Scientist: The target is an HTH luxR-type domain-containing protein from an unclassified Methylosinus: MSKKGLCFPGTNPADRLTPAEDQVMGLAAEGMTRKDIASALALREGTIHNRLSTIFDKLSARSMSEAVEAWRARREAA

The starting binder is a nanobody, numbered sequentially along its chain: QVQLQESGGGLVQAGGSLRLSCAVSGSDLIFNAMGWYRQAPGKQREFVASITRDGRTNYRDSVKGRFTISRDNAKNTVYLQMNSLKPEDTAVYYCNAIDNDDDDYGDFDIYWGQGTQVTVSS

Which surface are we looking at?

Colleague: A mostly helical one, including target Pro19, Gln23, Leu27, Glu30 and Ala40, with a loop carrying Ala42, Leu43 and Arg44. The starting nanobody has no reliable placement on it. All structures and binding changes here are computed, not measured.

Scientist: Does N58Y+D103P+I110N help or harm binding?

Colleague: It helps greatly, in the prediction, and a defined complex appears. In CDR2, Tyr58 lies against target Met32 and Ala40. In CDR3, the Pro103 backbone hydrogen-bonds to target Thr47, while Asn110 rests on target Pro19 and hydrogen-bonds to its backbone and to Gln23, bonds an isoleucine side chain cannot make. The credit can't be divided, and all three carry forward.

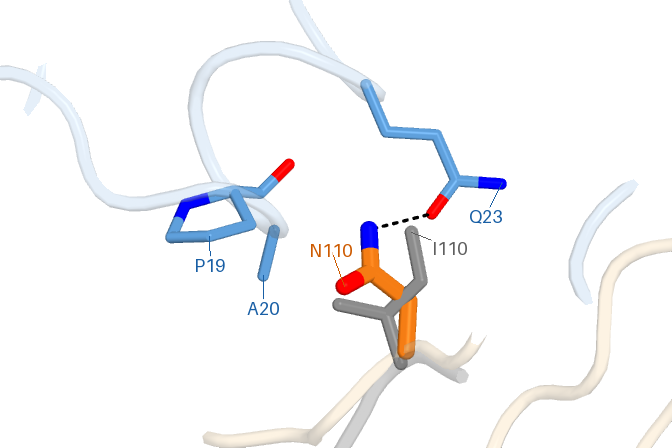
I110N near target Pro19, Ala20 and Gln23, with the old side chain gray, the new one orange and target residues blue. Here and below, any dashes link polar atoms that lie close in one sampled model; the text goes by what most predictions agree on, which may be fewer bonds.

Scientist: What does N96Q+N100S+D104N do to binding?

Colleague: Predicted binding becomes much weaker, and the complex loses its definition. In CDR3 of the best design so far, Asn96 hydrogen-bonds to target Gln23, Asn100 leans on target Leu43, and Asp104 forms a salt bridge with target Arg44. These conservative-looking mutations alter reach or remove charge, and any could be responsible.

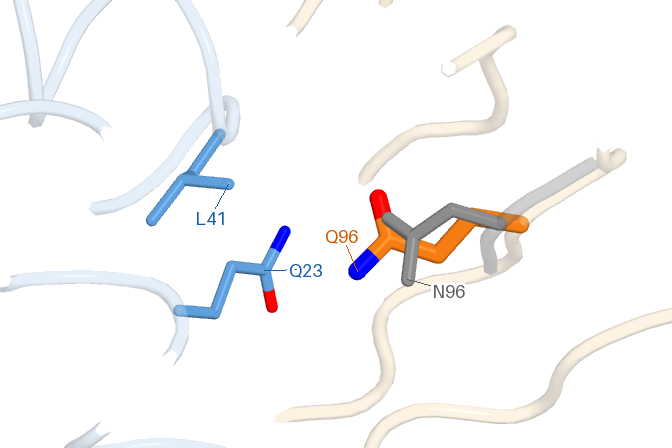
N96Q near target Gln23 and Leu41.

Scientist: Is N32D+D104S+G106Y a gain, a loss or neutral?

Colleague: A large predicted loss. In CDR1, Asp32 gives up Asn32's hydrogen bond to the target Ala42 backbone, and in CDR3, Ser104 loses the bridge to target Arg44. Tyr106 adds a backbone hydrogen bond to target Arg51, but binder Glu46 ends up near target Glu30, where like charges probably repel.

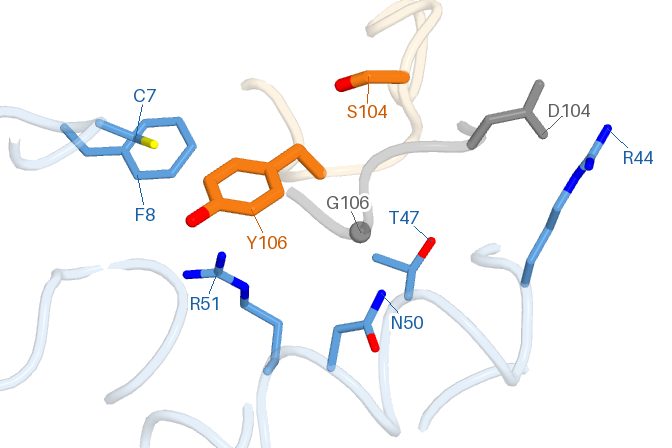
G106Y and D104S near target Arg44, Thr47, Asn50 and Arg51.

Scientist: Does S50Y+N96V+N110D help or harm?

Colleague: It's predicted to harm badly, leaving no dependable placement. Bulky tyrosine replaces CDR2 Ser50, which hydrogen-bonds to the target Ala40 backbone. Both asparagines that bond to target Gln23 also go. Valine's side chain cannot hydrogen-bond and aspartate's cannot donate, so the polar pairing plausibly suffers.

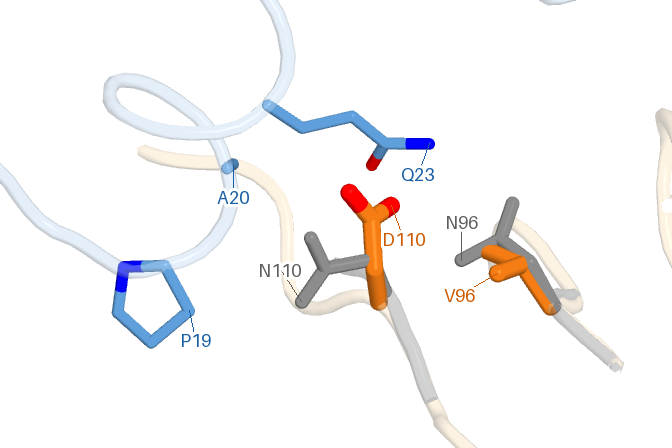
N110D and N96V overlaid on the earlier pose, near target Pro19, Ala20 and Gln23.

Scientist: What follows from F108Y+N110Y?

Colleague: Much weaker computed binding, again without a settled complex. In CDR3, Phe108 sits among target Ala20, Val24, Leu43 and Arg51. A hydroxyl may suit that largely nonpolar patch poorly, or a ring at 110 may not fit where asparagine does.

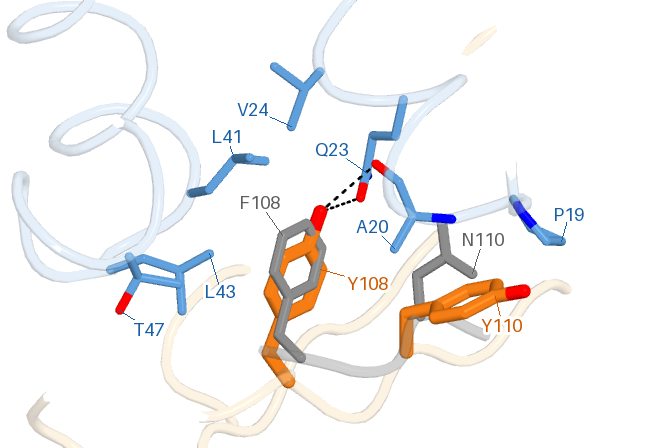
F108Y and N110Y near target Pro19, Ala20, Gln23, Val24 and Leu43.

Scientist: How would you label S50R+G106D+N110W?

Colleague: As a large predicted loss. Arg50 reaches target Leu27 and pairs with Glu30, and Trp110 still bonds to target Gln23, but Asp106 only grazes the target. The binder shifts, losing its hydrogen bonds to the backbones of target Pro19, Ala40 and Ala42. A new salt bridge apparently can't make up for the altered fit.

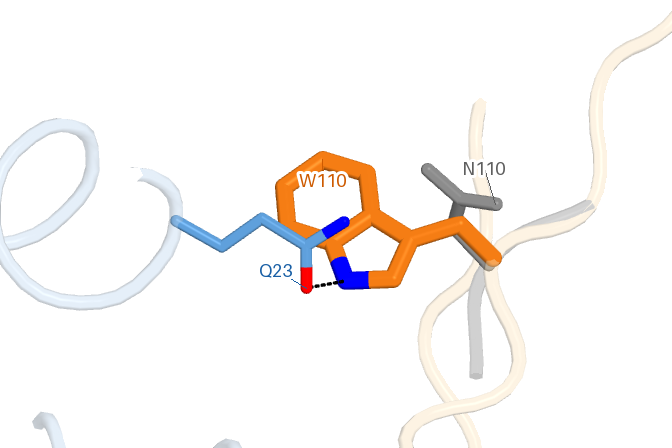
N110W near target Gln23, with the old binder overlaid on the new pose.

Scientist: Is A33T+Y58E+G106L helpful or harmful?

Colleague: Very harmful, by prediction, with no clear docking position. CDR1 Ala33, which touches target Leu41, turns larger and polar, while flexible Gly106 gains a side chain. Glutamate also replaces the Tyr58 ring against target Met32 and Ala40, probably a poor match for those nonpolar residues.

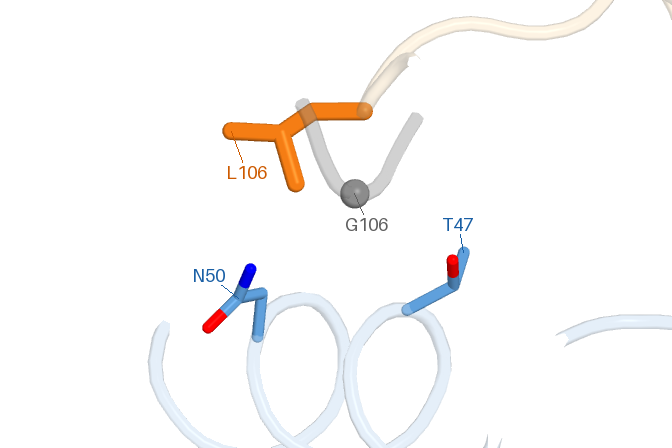
G106L overlaid on the earlier pose, near target Thr47 and Asn50.

Scientist: What is the consequence of F108V+N110Q?

Colleague: Binding is expected to weaken, though less drastically. Val108 keeps only target Leu43 from phenylalanine's patch, and Gln110 holds target Gln23 but lets go of Pro19. The binder moves too. I'd infer that valine is too small or glutamine too long.

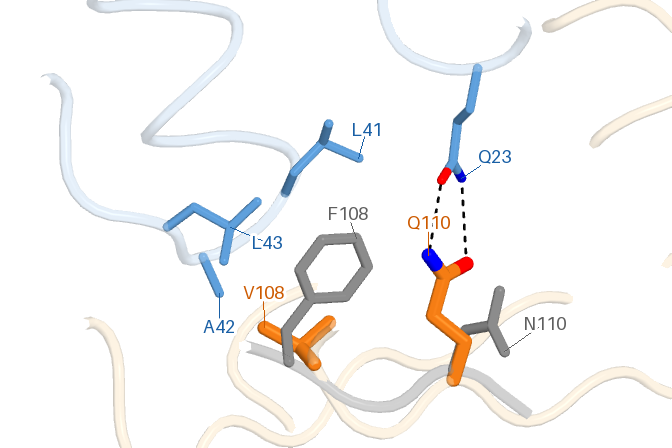
F108V and N110Q near target Gln23, Leu41, Ala42 and Leu43, with the old binder overlaid on the new pose.

Scientist: Gain, loss or neutral for D28T?

Colleague: A predicted gain, so it joins the best design so far. Neither residue at this CDR1 position touches the target consistently. Elsewhere, binder Tyr58 gains a hydrogen bond to target Asp36, and binder Ala33 eases off target Leu41. The effect seems indirect, and the contacts don't reveal its cause.

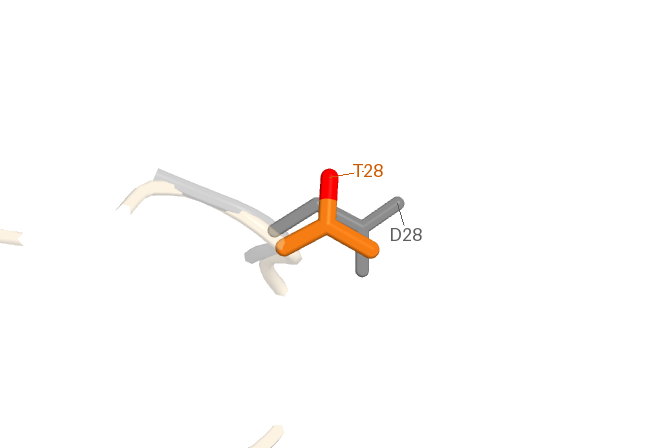
D28T, with no target residue close enough to draw.

Scientist: Does N32M+S50V+Y105D help or harm?

Colleague: It does great harm to predicted binding. Met32 and Val50 lack the polar groups that bond to the backbones of target Ala42 and Ala40, although Val50 still touches Ala40. CDR3 position 105 stays marginal. The binder shifts, and its framework Phe47 loses hold of target Glu30 and Ala40. The missing hydrogen bonds are a plausible cause.

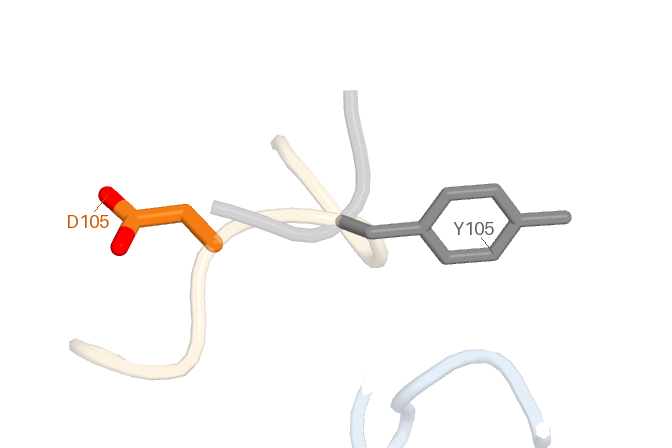
Y105D, with the old binder overlaid on the new pose and no target residue close enough to draw.

Scientist: What happens to binding with A33V+I98L?

Colleague: It's predicted to strengthen, and both mutations are kept. Val33 only brushes target residues 40 to 42, and CDR3 Leu98 keeps target Leu41 while releasing Leu43. Binder Asn100 now hydrogen-bonds to the target Leu41 backbone, and the Pro103 backbone bonds to target Arg44 and Thr47. Some packing is lost, but the pair may seat CDR3 better along the target loop.

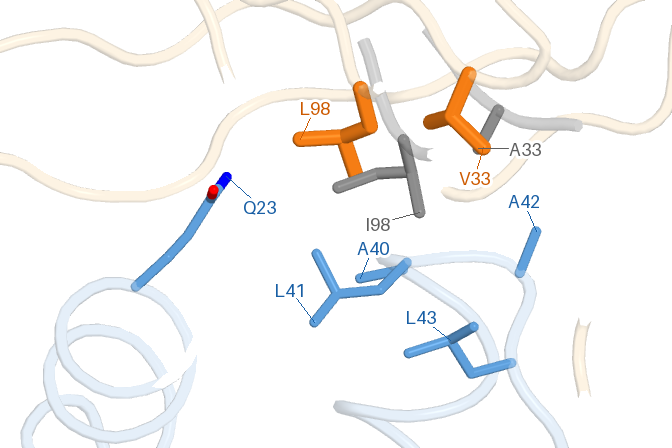
I98L and A33V near target Gln23, Ala40, Leu41, Ala42 and Leu43.

Scientist: Which label fits D99Y+Y105S+F108S?

Colleague: Loss, and a large one in the prediction. CDR3 position 99 has no lasting contact either way, and Tyr105 has little to lose. Ser108, however, gives up phenylalanine's packing against target Ala20 and Leu43. Binder Asn100 and Pro103 also lose their bonds to target Leu41 and Arg44. I suspect the missing ring, though it isn't isolated here.

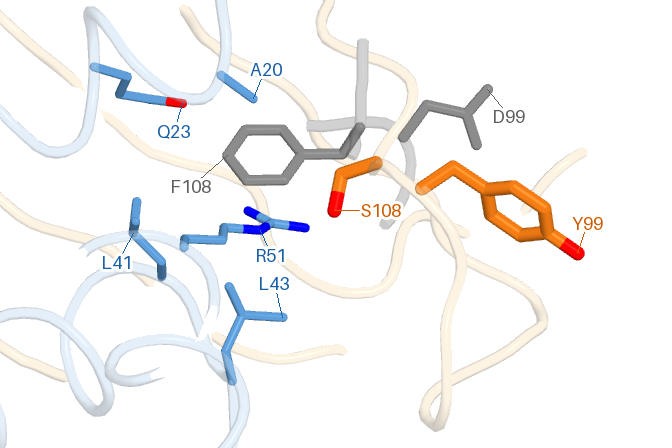
F108S and D99Y near target Ala20, Gln23, Leu41, Leu43 and Arg51.

Scientist: Does Y105S alone help or harm?

Colleague: Neither, really, in the prediction, and it isn't adopted. Tyrosine and serine both just skim target Leu43 and Thr47. That points to position 99 or 108 in the previous mutant.

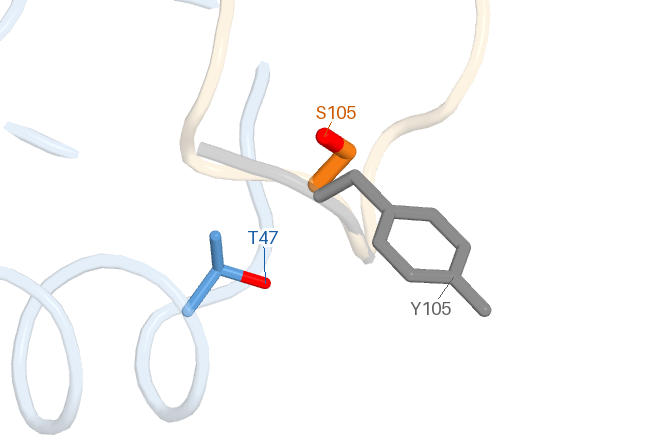
Y105S near target Thr47.

Scientist: What effect does Y58H+F108I+N110G have?

Colleague: Computed binding becomes far weaker. His58 keeps tyrosine's packing on target Asp36, Ser39 and Ala40, moving its hydrogen bond from Asp36 to Ser39. Ile108 hardly reaches target Ala20, and Gly110 abandons target Pro19 and Gln23. The CDR3 losses look the likelier cause.

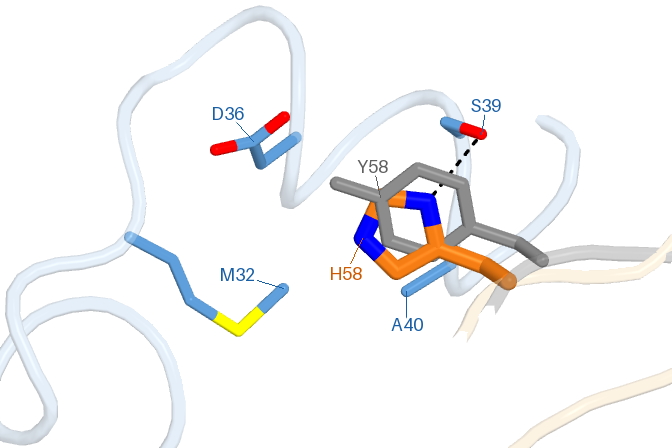
Y58H near target Met32, Asp36, Ser39 and Ala40.

Scientist: Is Y58E+D107E+D109Y a gain, a loss or neutral?

Colleague: A heavy predicted loss, with no trustworthy placement. CDR3 Asp107 and Asp109 have little direct contact to give up. Glu58 removes the ring and would put negative charge near target Asp36. Both mutants containing it fare badly, though neither isolates it.

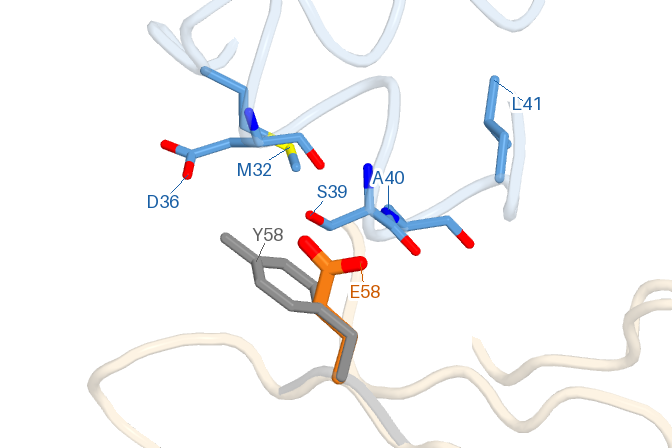
Y58E overlaid on the earlier pose, near target Met32, Asp36, Ser39 and Ala40.

Scientist: Does N100Y+Y105S help or harm?

Colleague: Neither, as predicted binding stays about level. Tyr100 keeps the hydrogen bond to the target Leu41 backbone and adds packing on Leu43, while Ser105 remains peripheral. Binder Leu98 and Pro103 lose their grip on the target, perhaps offsetting that. The best design so far stands.

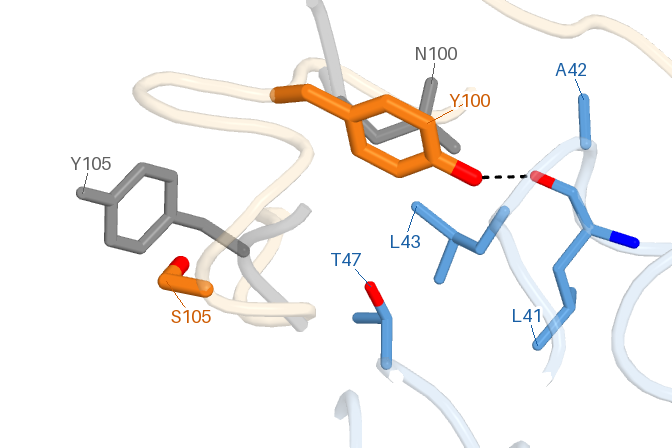
N100Y and Y105S near target Leu41, Ala42, Leu43 and Thr47.

Scientist: What does F108L do to binding?

Colleague: It's predicted to weaken it sharply. Leucine doesn't maintain the contacts with target Ala20 and Leu43. Binder Pro103 also loses its bonds to target Arg44 and Thr47, and framework Tyr37 comes off target Leu27. This single mutation suggests that hydrophobicity isn't enough, and that phenylalanine's size and flat shape help hold CDR3 in place.

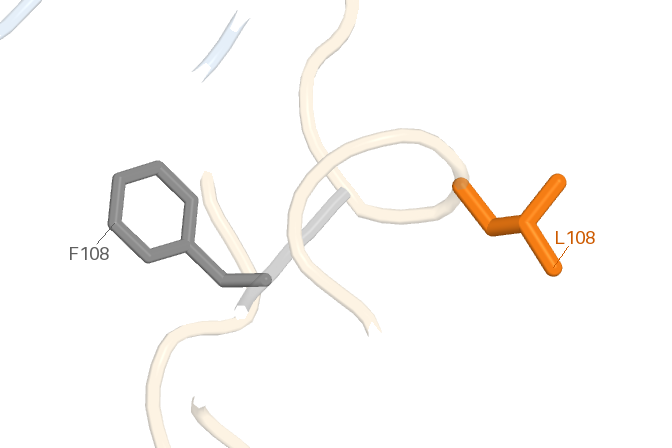
F108L, with the old binder overlaid on the new pose and no target residue close enough to draw.

Scientist: Which design is best overall?

Colleague: The one carrying D28T+A33V+N58Y+I98L+D103P+I110N. It has a confidently modelled interface and far better predicted binding than the start: QVQLQESGGGLVQAGGSLRLSCAVSGSTLIFNVMGWYRQAPGKQREFVASITRDGRTYYRDSVKGRFTISRDNAKNTVYLQMNSLKPEDTAVYYCNALDNDDPDYGDFDNYWGQGTQVTVSS

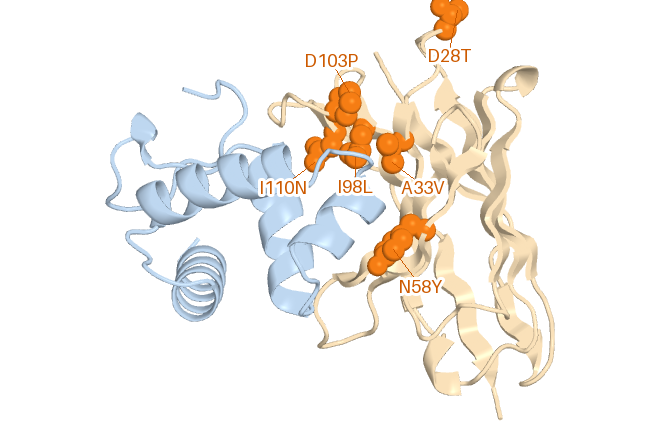
The whole final complex, with the target pale blue, the binder pale orange and side chains that differ from the start as orange spheres.

Scientist: So what does this target want from a binder?

Colleague: The predictions favor nonpolar packing surrounded by well-placed hydrogen bonds. The clearest case is phenylalanine at binder position 108, against target Ala20 and Leu43. Tyr58 supplies a ring over target Ser39 and Ala40 and a hydroxyl for Asp36, while Leu98, introduced with Val33, covers target Leu41.

Short polar side chains appear to suit the rest: Asn96 and Asn110 at target Gln23, Asn110 also at Pro19, and Ser50 at the target Ala40 backbone. Along the target loop, binder Asn100 bonds to Leu41, the Pro103 backbone to Arg44 and Thr47, and Asp104 pairs with Arg44. Most of these are judged only from combined mutations, so their individual weight is uncertain.

The framework contributes too, with Tyr37 and Trp112 at target Gln23, Tyr37 and Phe47 on target Leu27, and Glu46, Phe47 and Arg60 at target Glu30. Position 105 tolerates serine, as 100 does tyrosine alongside it, and threonine is favored over aspartate at 28 despite making no steady contact.

Above all, the predictions argue against replacing Phe108. More tentatively, they disfavor glutamate at 58, larger residues at 50, exchanging the asparagines at 96 and 110, and removing the charge at 104.